Interviewer: The target is an anti-sigma factor antagonist, with this sequence: MEGTMMPAQETTVASPSAPTTATGLTVQVRRTADGAAVCSLTGDLDVETLTEARTALEGATVSRPTLLVADLEHVGFCDSSGLNLLLKTRMNASTAGIPFRLAAPSHAIMRLLDITGANSVFSLHTSVDEALSAPR

The starting binder is a nanobody: QVQLVESGGGLVQPGGSLRLSCAASGFTVSGHLMTWVRQAPGKGPEWIAVIFPDGNILRTDSTKGRFTISRDNAKNTLYLQMTSLKPEDTALYYCAKVDTDKRKGVPDYRGPGTQVTVSS

Here is the predicted structure of the unmutated complex.
Amino acid sequence: MEGTMMPAQETTVASPSAPTTATGLTVQVRRTADGAAVCSLTGDLDVETLTEARTALEGATVSRPTLLVADLEHVGFCDSSGLNLLLKTRMNASTAGIPFRLAAPSHAIMRLLDITGANSVFSLHTSVDEALSAPR
Amino acid sequence: QVQLVESGGGLVQPGGSLRLSCAASGFTVSGHLMTWVRQAPGKGPEWIAVIFPDGNILRTDSTKGRFTISRDNAKNTLYLQMTSLKPEDTALYYCAKVDTDKRKGVPDYRGPGTQVTVSS
């Protein structure tokens, strides 16, 4: 009965999901019954987390969903590298004939889109549900 | 010290072409997100085009493909090629370095601009 007083040393330090959150971004991808892919990003979308985001978005695109949604609800910061990745994802999806939608961008992301003009080229939606249900 | 100096504006007839230049010093244009913006009299600023460090570009739909951003890295200079100019393109045009790395969401620095006047 030795380990009962060993506090959460392992649980606070060695969480299996820590490597994903240690990069400052967690990405979860799900498929809907209609065949859409929803990529939910949590954290910062920037030069330091770009690889994780790119891998998930490219993988989702290659899977040929009927619709690709990037869920930005929990993205707190996006820099120019993150924006560039979203634009490249839009281009790749368009080449593959896949509609690409952004859901729930924060005020900070909306300002970045506005000052760069990128708000005019993305399909912007207030929520994932709205992004999934909006007419094509 | 960061400086941006635009040139190449002037009076032009409708249907004409101009190439605007933005000479940069104190930083390298290829390392930053760079934009062209215009401001017509009595209106707010209107974004025109952006170029990313990797050379990816995005242009506003409002100019319907008539304006193209580019750069010459050896000259550290940003360009805006304008064609098929219309009177509604009359504005002060300026370039800007957008500083998203500091989470400001506002251009870090912009030049004084160059006037483009399209008049029949």

Where do they meet?

Designer: On a largely helical surface, where the target's Leu83, Leu87, Leu112 and Ile115 lie among the polar Ser80, Asn84, Lys88 and Thr116. The binder uses all three CDR loops and framework Trp47. Numbering is sequential along each chain, not by an antibody scheme. All structures and binding changes here are computed predictions, not measurements.

Interviewer: What does L33A+D101S do?

Designer: In CDR1, Leu33 rests against the target's Ser80 and Thr116, while Asp101 in CDR3 has no stable partner. Predicted affinity rises, making this the current lead. Ala33 only grazes target Ser80, and Ser101 brushes target Phe77. Such faint contacts don't explain the gain.

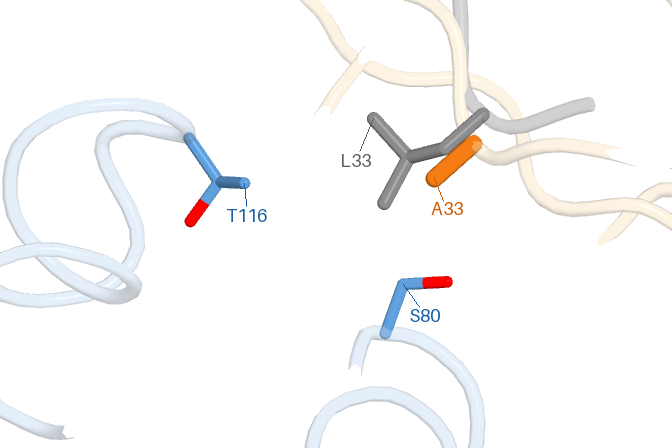
L33A beside target Ser80 and Thr116, with the old side chain gray, the new one orange and target residues blue. The close-ups each come from a single predicted structure, whose polar contacts are dashed; the text counts only contacts that most of the models share.

Interviewer: And D54R+L58F, in CDR2?

Designer: Asp54 hydrogen-bonds to the target's Asn84 and forms a salt bridge with its Lys88, and Leu58 lies against target Leu87, Ala118 and Val121. The variant is far less likely to bind, by the model, and has no reliable placement. Arginine may repel Lys88, and phenylalanine may crowd the hydrophobic patch.

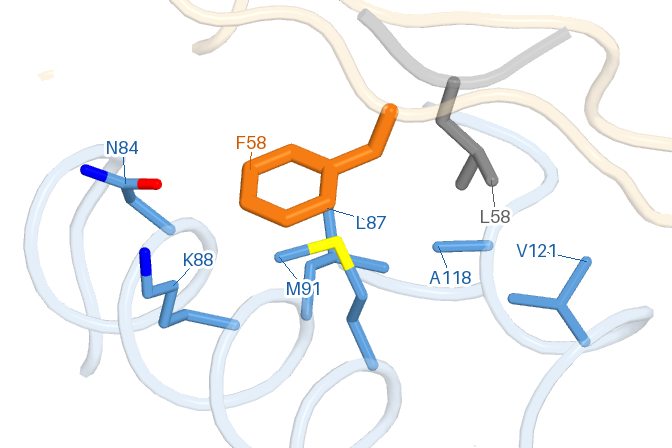
L58F among target Leu87, Ala118 and Val121.

Interviewer: What about T100H+D108E, in CDR3?

Designer: In the current lead, Thr100 just reaches target Phe77, and Asp108 holds nothing steadily. The pair is superior by the score and is carried forward. His100 keeps that light touch, while Glu108 skims target Arg111 and Ile115. Glutamate's longer reach may help, but neither replacement is isolated.

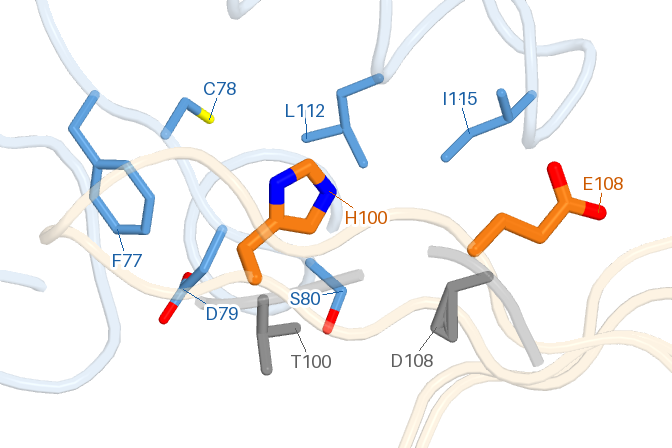
T100H+D108E with target Phe77, Ser80 and Ile115.

Interviewer: How does A33L+P53E fare?

Designer: Ala33 grazes target Ser80, and Pro53 in CDR2 makes no lasting contact. Predicted affinity falls, so the current lead stands. Leu33 again meets target Ser80 and Thr116, and Glu53 hydrogen-bonds to Ser80, but the binder's Val98 loses Thr116. Perhaps the added contacts come at a cost to the fit of CDR3.

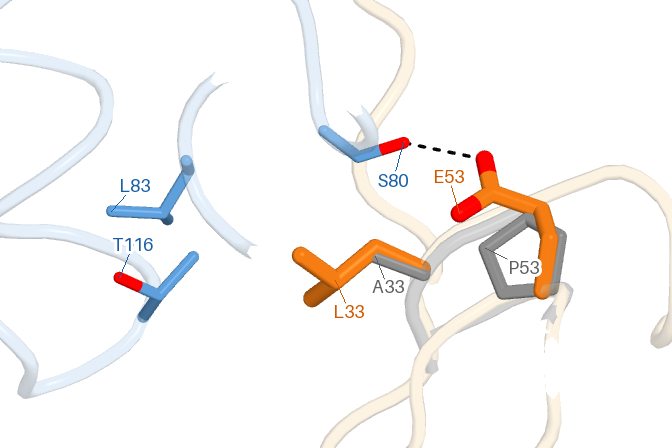
A33L+P53E near target Ser80 and Thr116, with the old binder overlaid on the new pose.

Interviewer: What happens with A33E+V50H+H100N?

Designer: Ala33 and His100 lightly touch target Ser80 and Phe77 respectively, and Val50 in CDR2 sits against target Thr116. The combination is predicted to be severely damaging, with no dependable pose. Burying a charge and a larger polar ring where small nonpolar groups sat could be responsible.

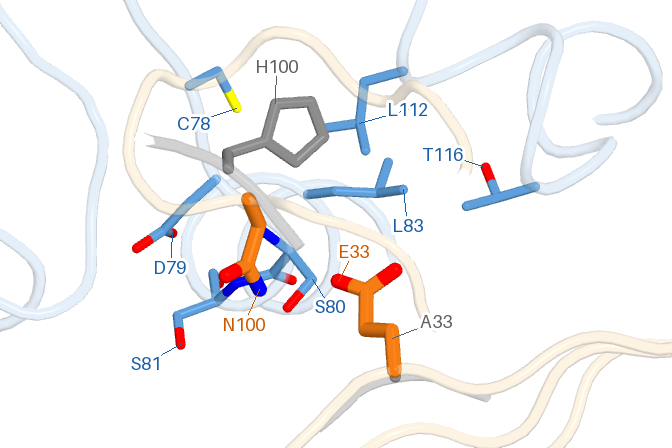
A33E+H100N overlaid on the earlier pose, near target Asp79, Ser80 and Thr116.

Interviewer: And F52Y+L58H+V98E?

Designer: Phe52 in CDR2 covers the target's Ser80, Leu83, Asn84 and Leu87. Leu58 meets its Leu87 and Ala118, and Val98 in CDR3 its Thr116. This round is far inferior by the score, and the model cannot place the binder with confidence. All three hydrophobic side chains become more polar, which probably makes them costlier to bury.

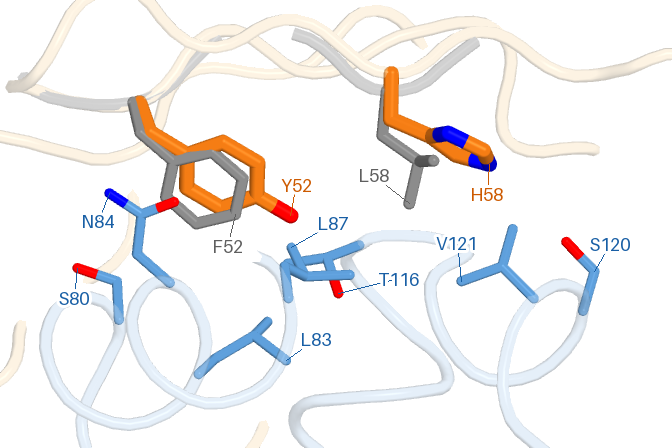
F52Y+L58H overlaid on the earlier pose, by target Leu83, Leu87 and Val121.

Interviewer: What of V50N+H100W?

Designer: Val50 leans on target Thr116, and His100 brushes target Phe77. Predicted affinity falls steeply, and no convincing complex emerges. Position 50 may dislike polar groups, as with histidine earlier, or tryptophan may be too bulky.

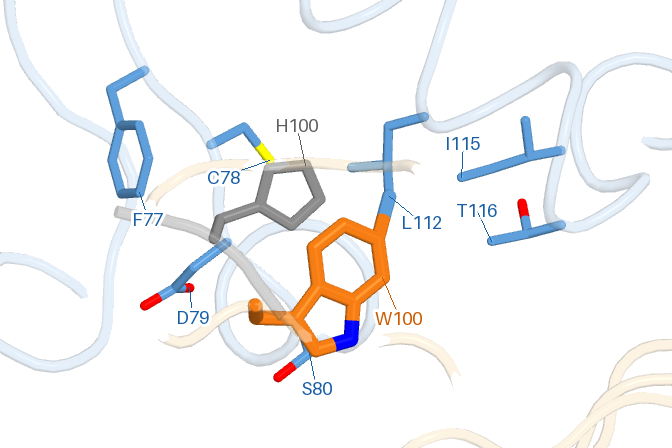
H100W with target Phe77, Asp79 and Leu112.

Interviewer: Where does N56S+P107E leave things?

Designer: Asn56 in CDR2 hydrogen-bonds to target Asn84, while Pro107 in CDR3 has no regular partner. The variant is less likely to bind, by the model. Ser56 keeps the bond, and Glu107 finds no steady contact. The binder's Val106 gains target Arg111 and Leu112, but its Lys102 loses a salt bridge to target Asp46. Removing proline may rearrange the loop.

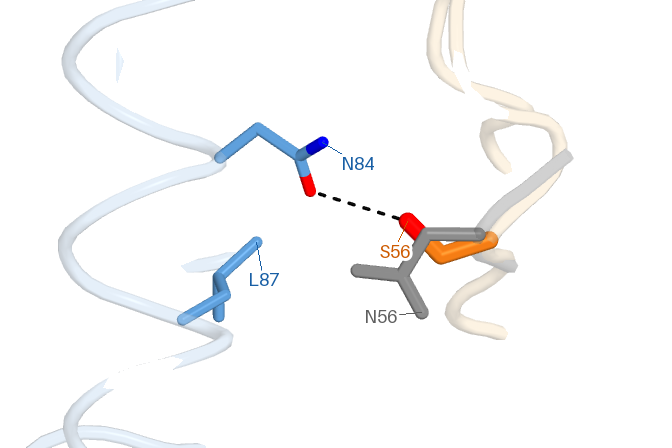
N56S beside target Asn84 and Leu87.

Interviewer: How about D54G+L58Y?

Designer: Asp54 holds the target's Asn84 and Lys88, and Leu58 its Leu87 and Ala118. The pair is predicted to be highly damaging. Gly54 loses both partners and the binder shifts, with Tyr58 bonding to target Asn84 and lying against Leu87, Lys88 and Met91. Binder Trp47 and Asn56 lose their hydrogen bonds to the target. New contacts, including a salt bridge from binder Asp61 to target Arg90, apparently cannot compensate.

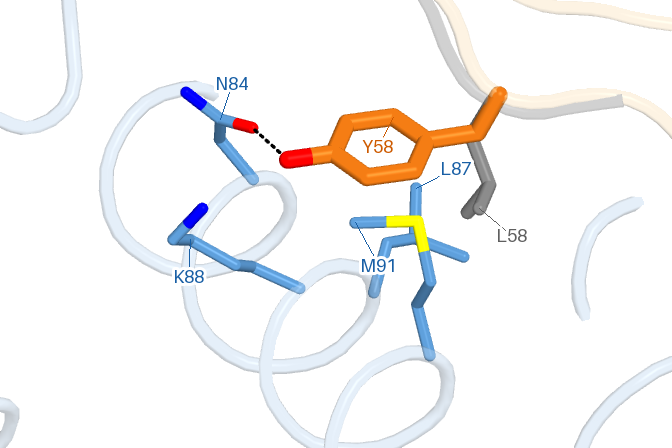
L58Y by target Asn84, Lys88 and Met91, with the old binder overlaid on the new pose.

Interviewer: What comes of F52Y+V98I+H100Y?

Designer: Phe52 sits on the target helix around Leu83, Val98 on target Thr116, and His100 at the edge of target Phe77. Predicted affinity falls sharply, leaving no trustworthy pose. Every replacement adds bulk, so crowding is plausible.

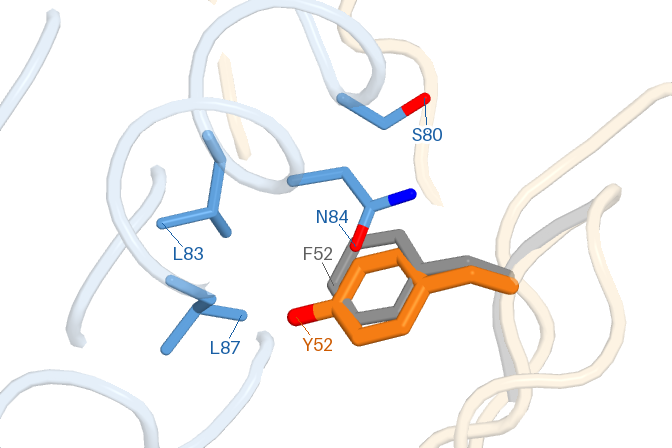
F52Y overlaid on the earlier pose, with target Ser80, Leu83, Asn84 and Leu87.

Interviewer: And D54S+E108Q?

Designer: Asp54 pairs with the target's Asn84 and Lys88, and Glu108 skims its Arg111 and Ile115. By the model, this variant is much less likely to bind, and its placement is uncertain. Both replacements remove a negative charge near a positive target residue, probably weakening the attraction.

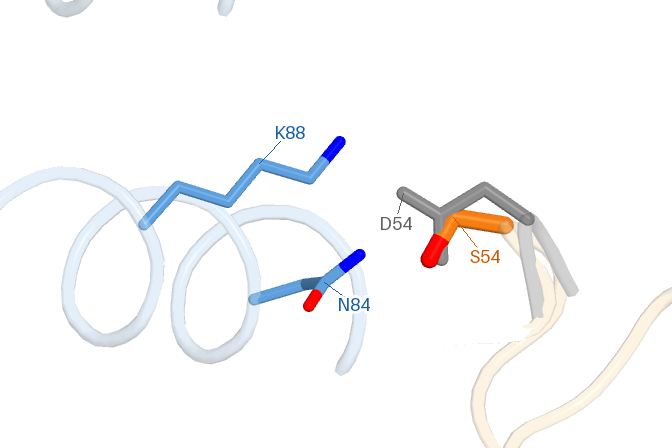
D54S overlaid on the earlier pose, beside target Asn84 and Lys88.

Interviewer: What does A33L+P53E+H100T give?

Designer: Ala33 and His100 only graze target Ser80 and Phe77, and Pro53 has no stable contact. Predicted affinity rises greatly, and this becomes the current lead. Leu33 covers target Ser80 and Thr116, and Glu53 hydrogen-bonds to Ser80. Thr100 nestles against target Asp79 and Leu112, bonding to both the backbone and side chain of Ser80.

Elsewhere in the binder, Arg103 gains a salt bridge to target Asp44 and contact with Phe77, and Val106 meets target Ile115. Val98 loses target Thr116, and Lys102 its bridges to target Asp44 and Asp46. Only H100T separates this design from the earlier A33L+P53E variant, so threonine makes the difference in this setting, probably by fitting where histidine cannot.

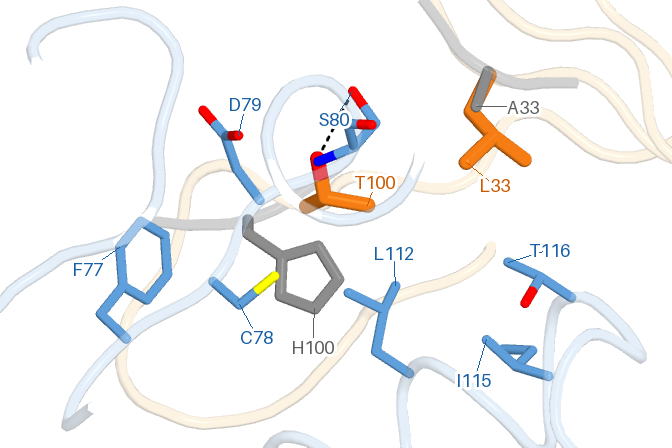
A33L+H100T with target Asp79, Ser80, Leu112 and Thr116.

Interviewer: How does D54S+R103K compare?

Designer: Asp54 engages the target's Asn84 and Lys88, and Arg103 in CDR3 its Asp44 and Phe77. The result is far inferior by the score. Ser54 still bonds to Asn84, but Lys103 has no steady partner. Losing both salt bridges is the likely cost.

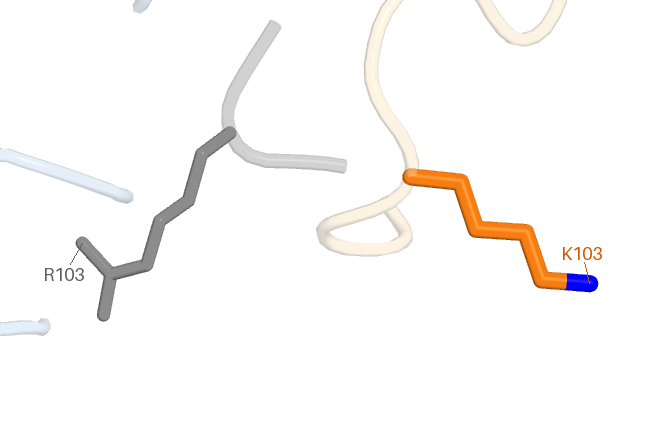
R103K with the old binder overlaid on the new pose and no target residue close enough to draw.

Interviewer: And F52Y+R103V?

Designer: Phe52 covers the patch around target Leu83 and Leu87, while Arg103 holds target Asp44 and Phe77. Together the replacements are predicted to be very damaging, and no pose is reliable. Valine cannot form a salt bridge, and tyrosine's hydroxyl may fit poorly. Every Tyr52 variant fares badly, though each carries other replacements.

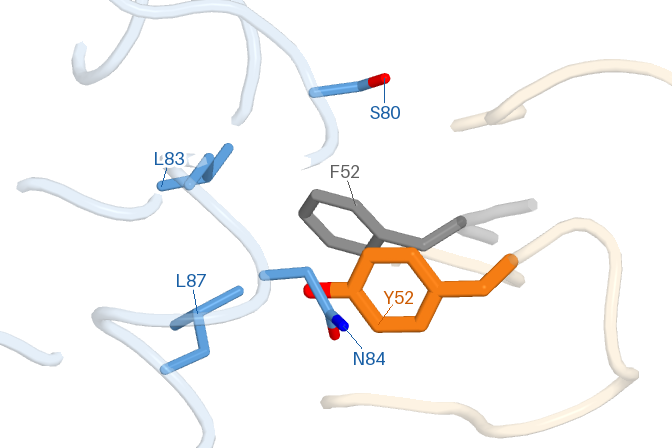
F52Y against target Ser80, Leu83, Asn84 and Leu87.

Interviewer: What about H32Y+E108S?

Designer: His32 in CDR1 has no consistent contact, and Glu108 now rests on target Ile115. Predicted affinity falls. Tyr32 also lacks a partner, and Ser108 hardly reaches Ile115, suggesting that length or charge matters at 108.

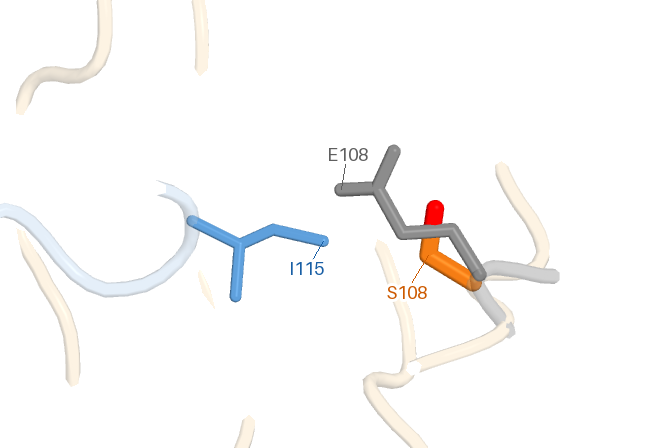
E108S beside target Ile115.

Interviewer: And N56S+K102R+R103K?

Designer: Asn56 bonds to target Asn84, Lys102 in CDR3 brushes target Phe77, and Arg103 engages that ring and target Asp44. The variant is far less likely to bind, by the model. Ser56 keeps its bond, and Arg102 bridges to target Asp44 and Asp46 while lying against Phe77. However, Lys103 disengages, binder Leu33 loses target Thr116, and binder Thr100 loses target Leu112 and a bond to Ser80. Moving the arginine may pull CDR3 out of position.

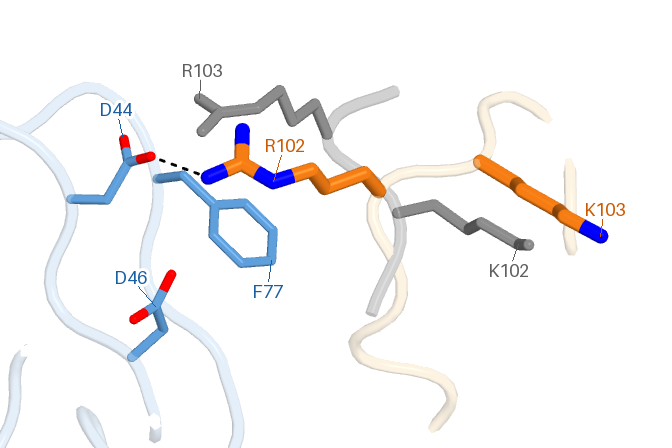
K102R+R103K with target Asp44, Asp46 and Phe77.

Interviewer: Which design comes out on top?

Designer: The one from the A33L+P53E+H100T round, which is far superior to the start by the score and has a confidently predicted interface. With Leu33 and Thr100 restored, its net change is P53E+D101S+D108E.

Its sequence is: QVQLVESGGGLVQPGGSLRLSCAASGFTVSGHLMTWVRQAPGKGPEWIAVIFEDGNILRTDSTKGRFTISRDNAKNTLYLQMTSLKPEDTALYYCAKVDTSKRKGVPEYRGPGTQVTVSS

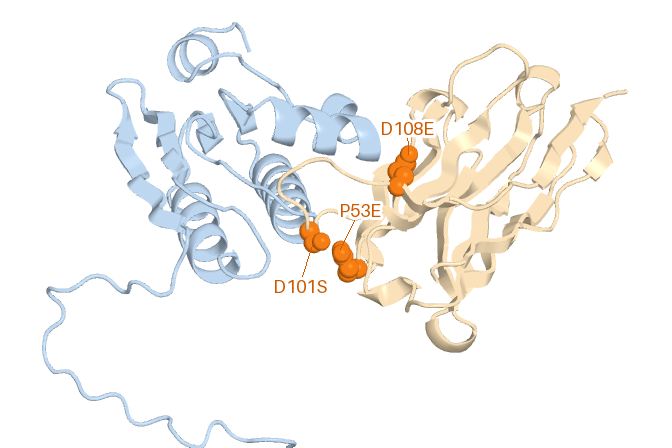
The final complex, with the target pale blue, the binder pale orange and side chains that differ from the start as orange spheres.

Interviewer: So what does this target want from a binder?

Designer: The predictions favor hydrophobic cover from the binder's Phe52 and Leu58 around target Leu87, and from Leu33 and Trp47 over target Thr116, whose backbone Trp47 also hydrogen-bonds. The binder's Val98, Val106 and long Glu108 meet target Ile115.

They also favor specific polar partners: small Thr100 together with Glu53 for target Ser80, Asn56 and acidic Asp54 for target Asn84, Asp54 again for target Lys88, and arginine at 103 for target Asp44 and Phe77.

They disfavor bulkier or more polar groups at binder positions 50, 52, 58 and 98, large rings at 100, and the loss of Asp54 or Arg103. Those warnings come mostly from combined replacements, so each position's share remains uncertain.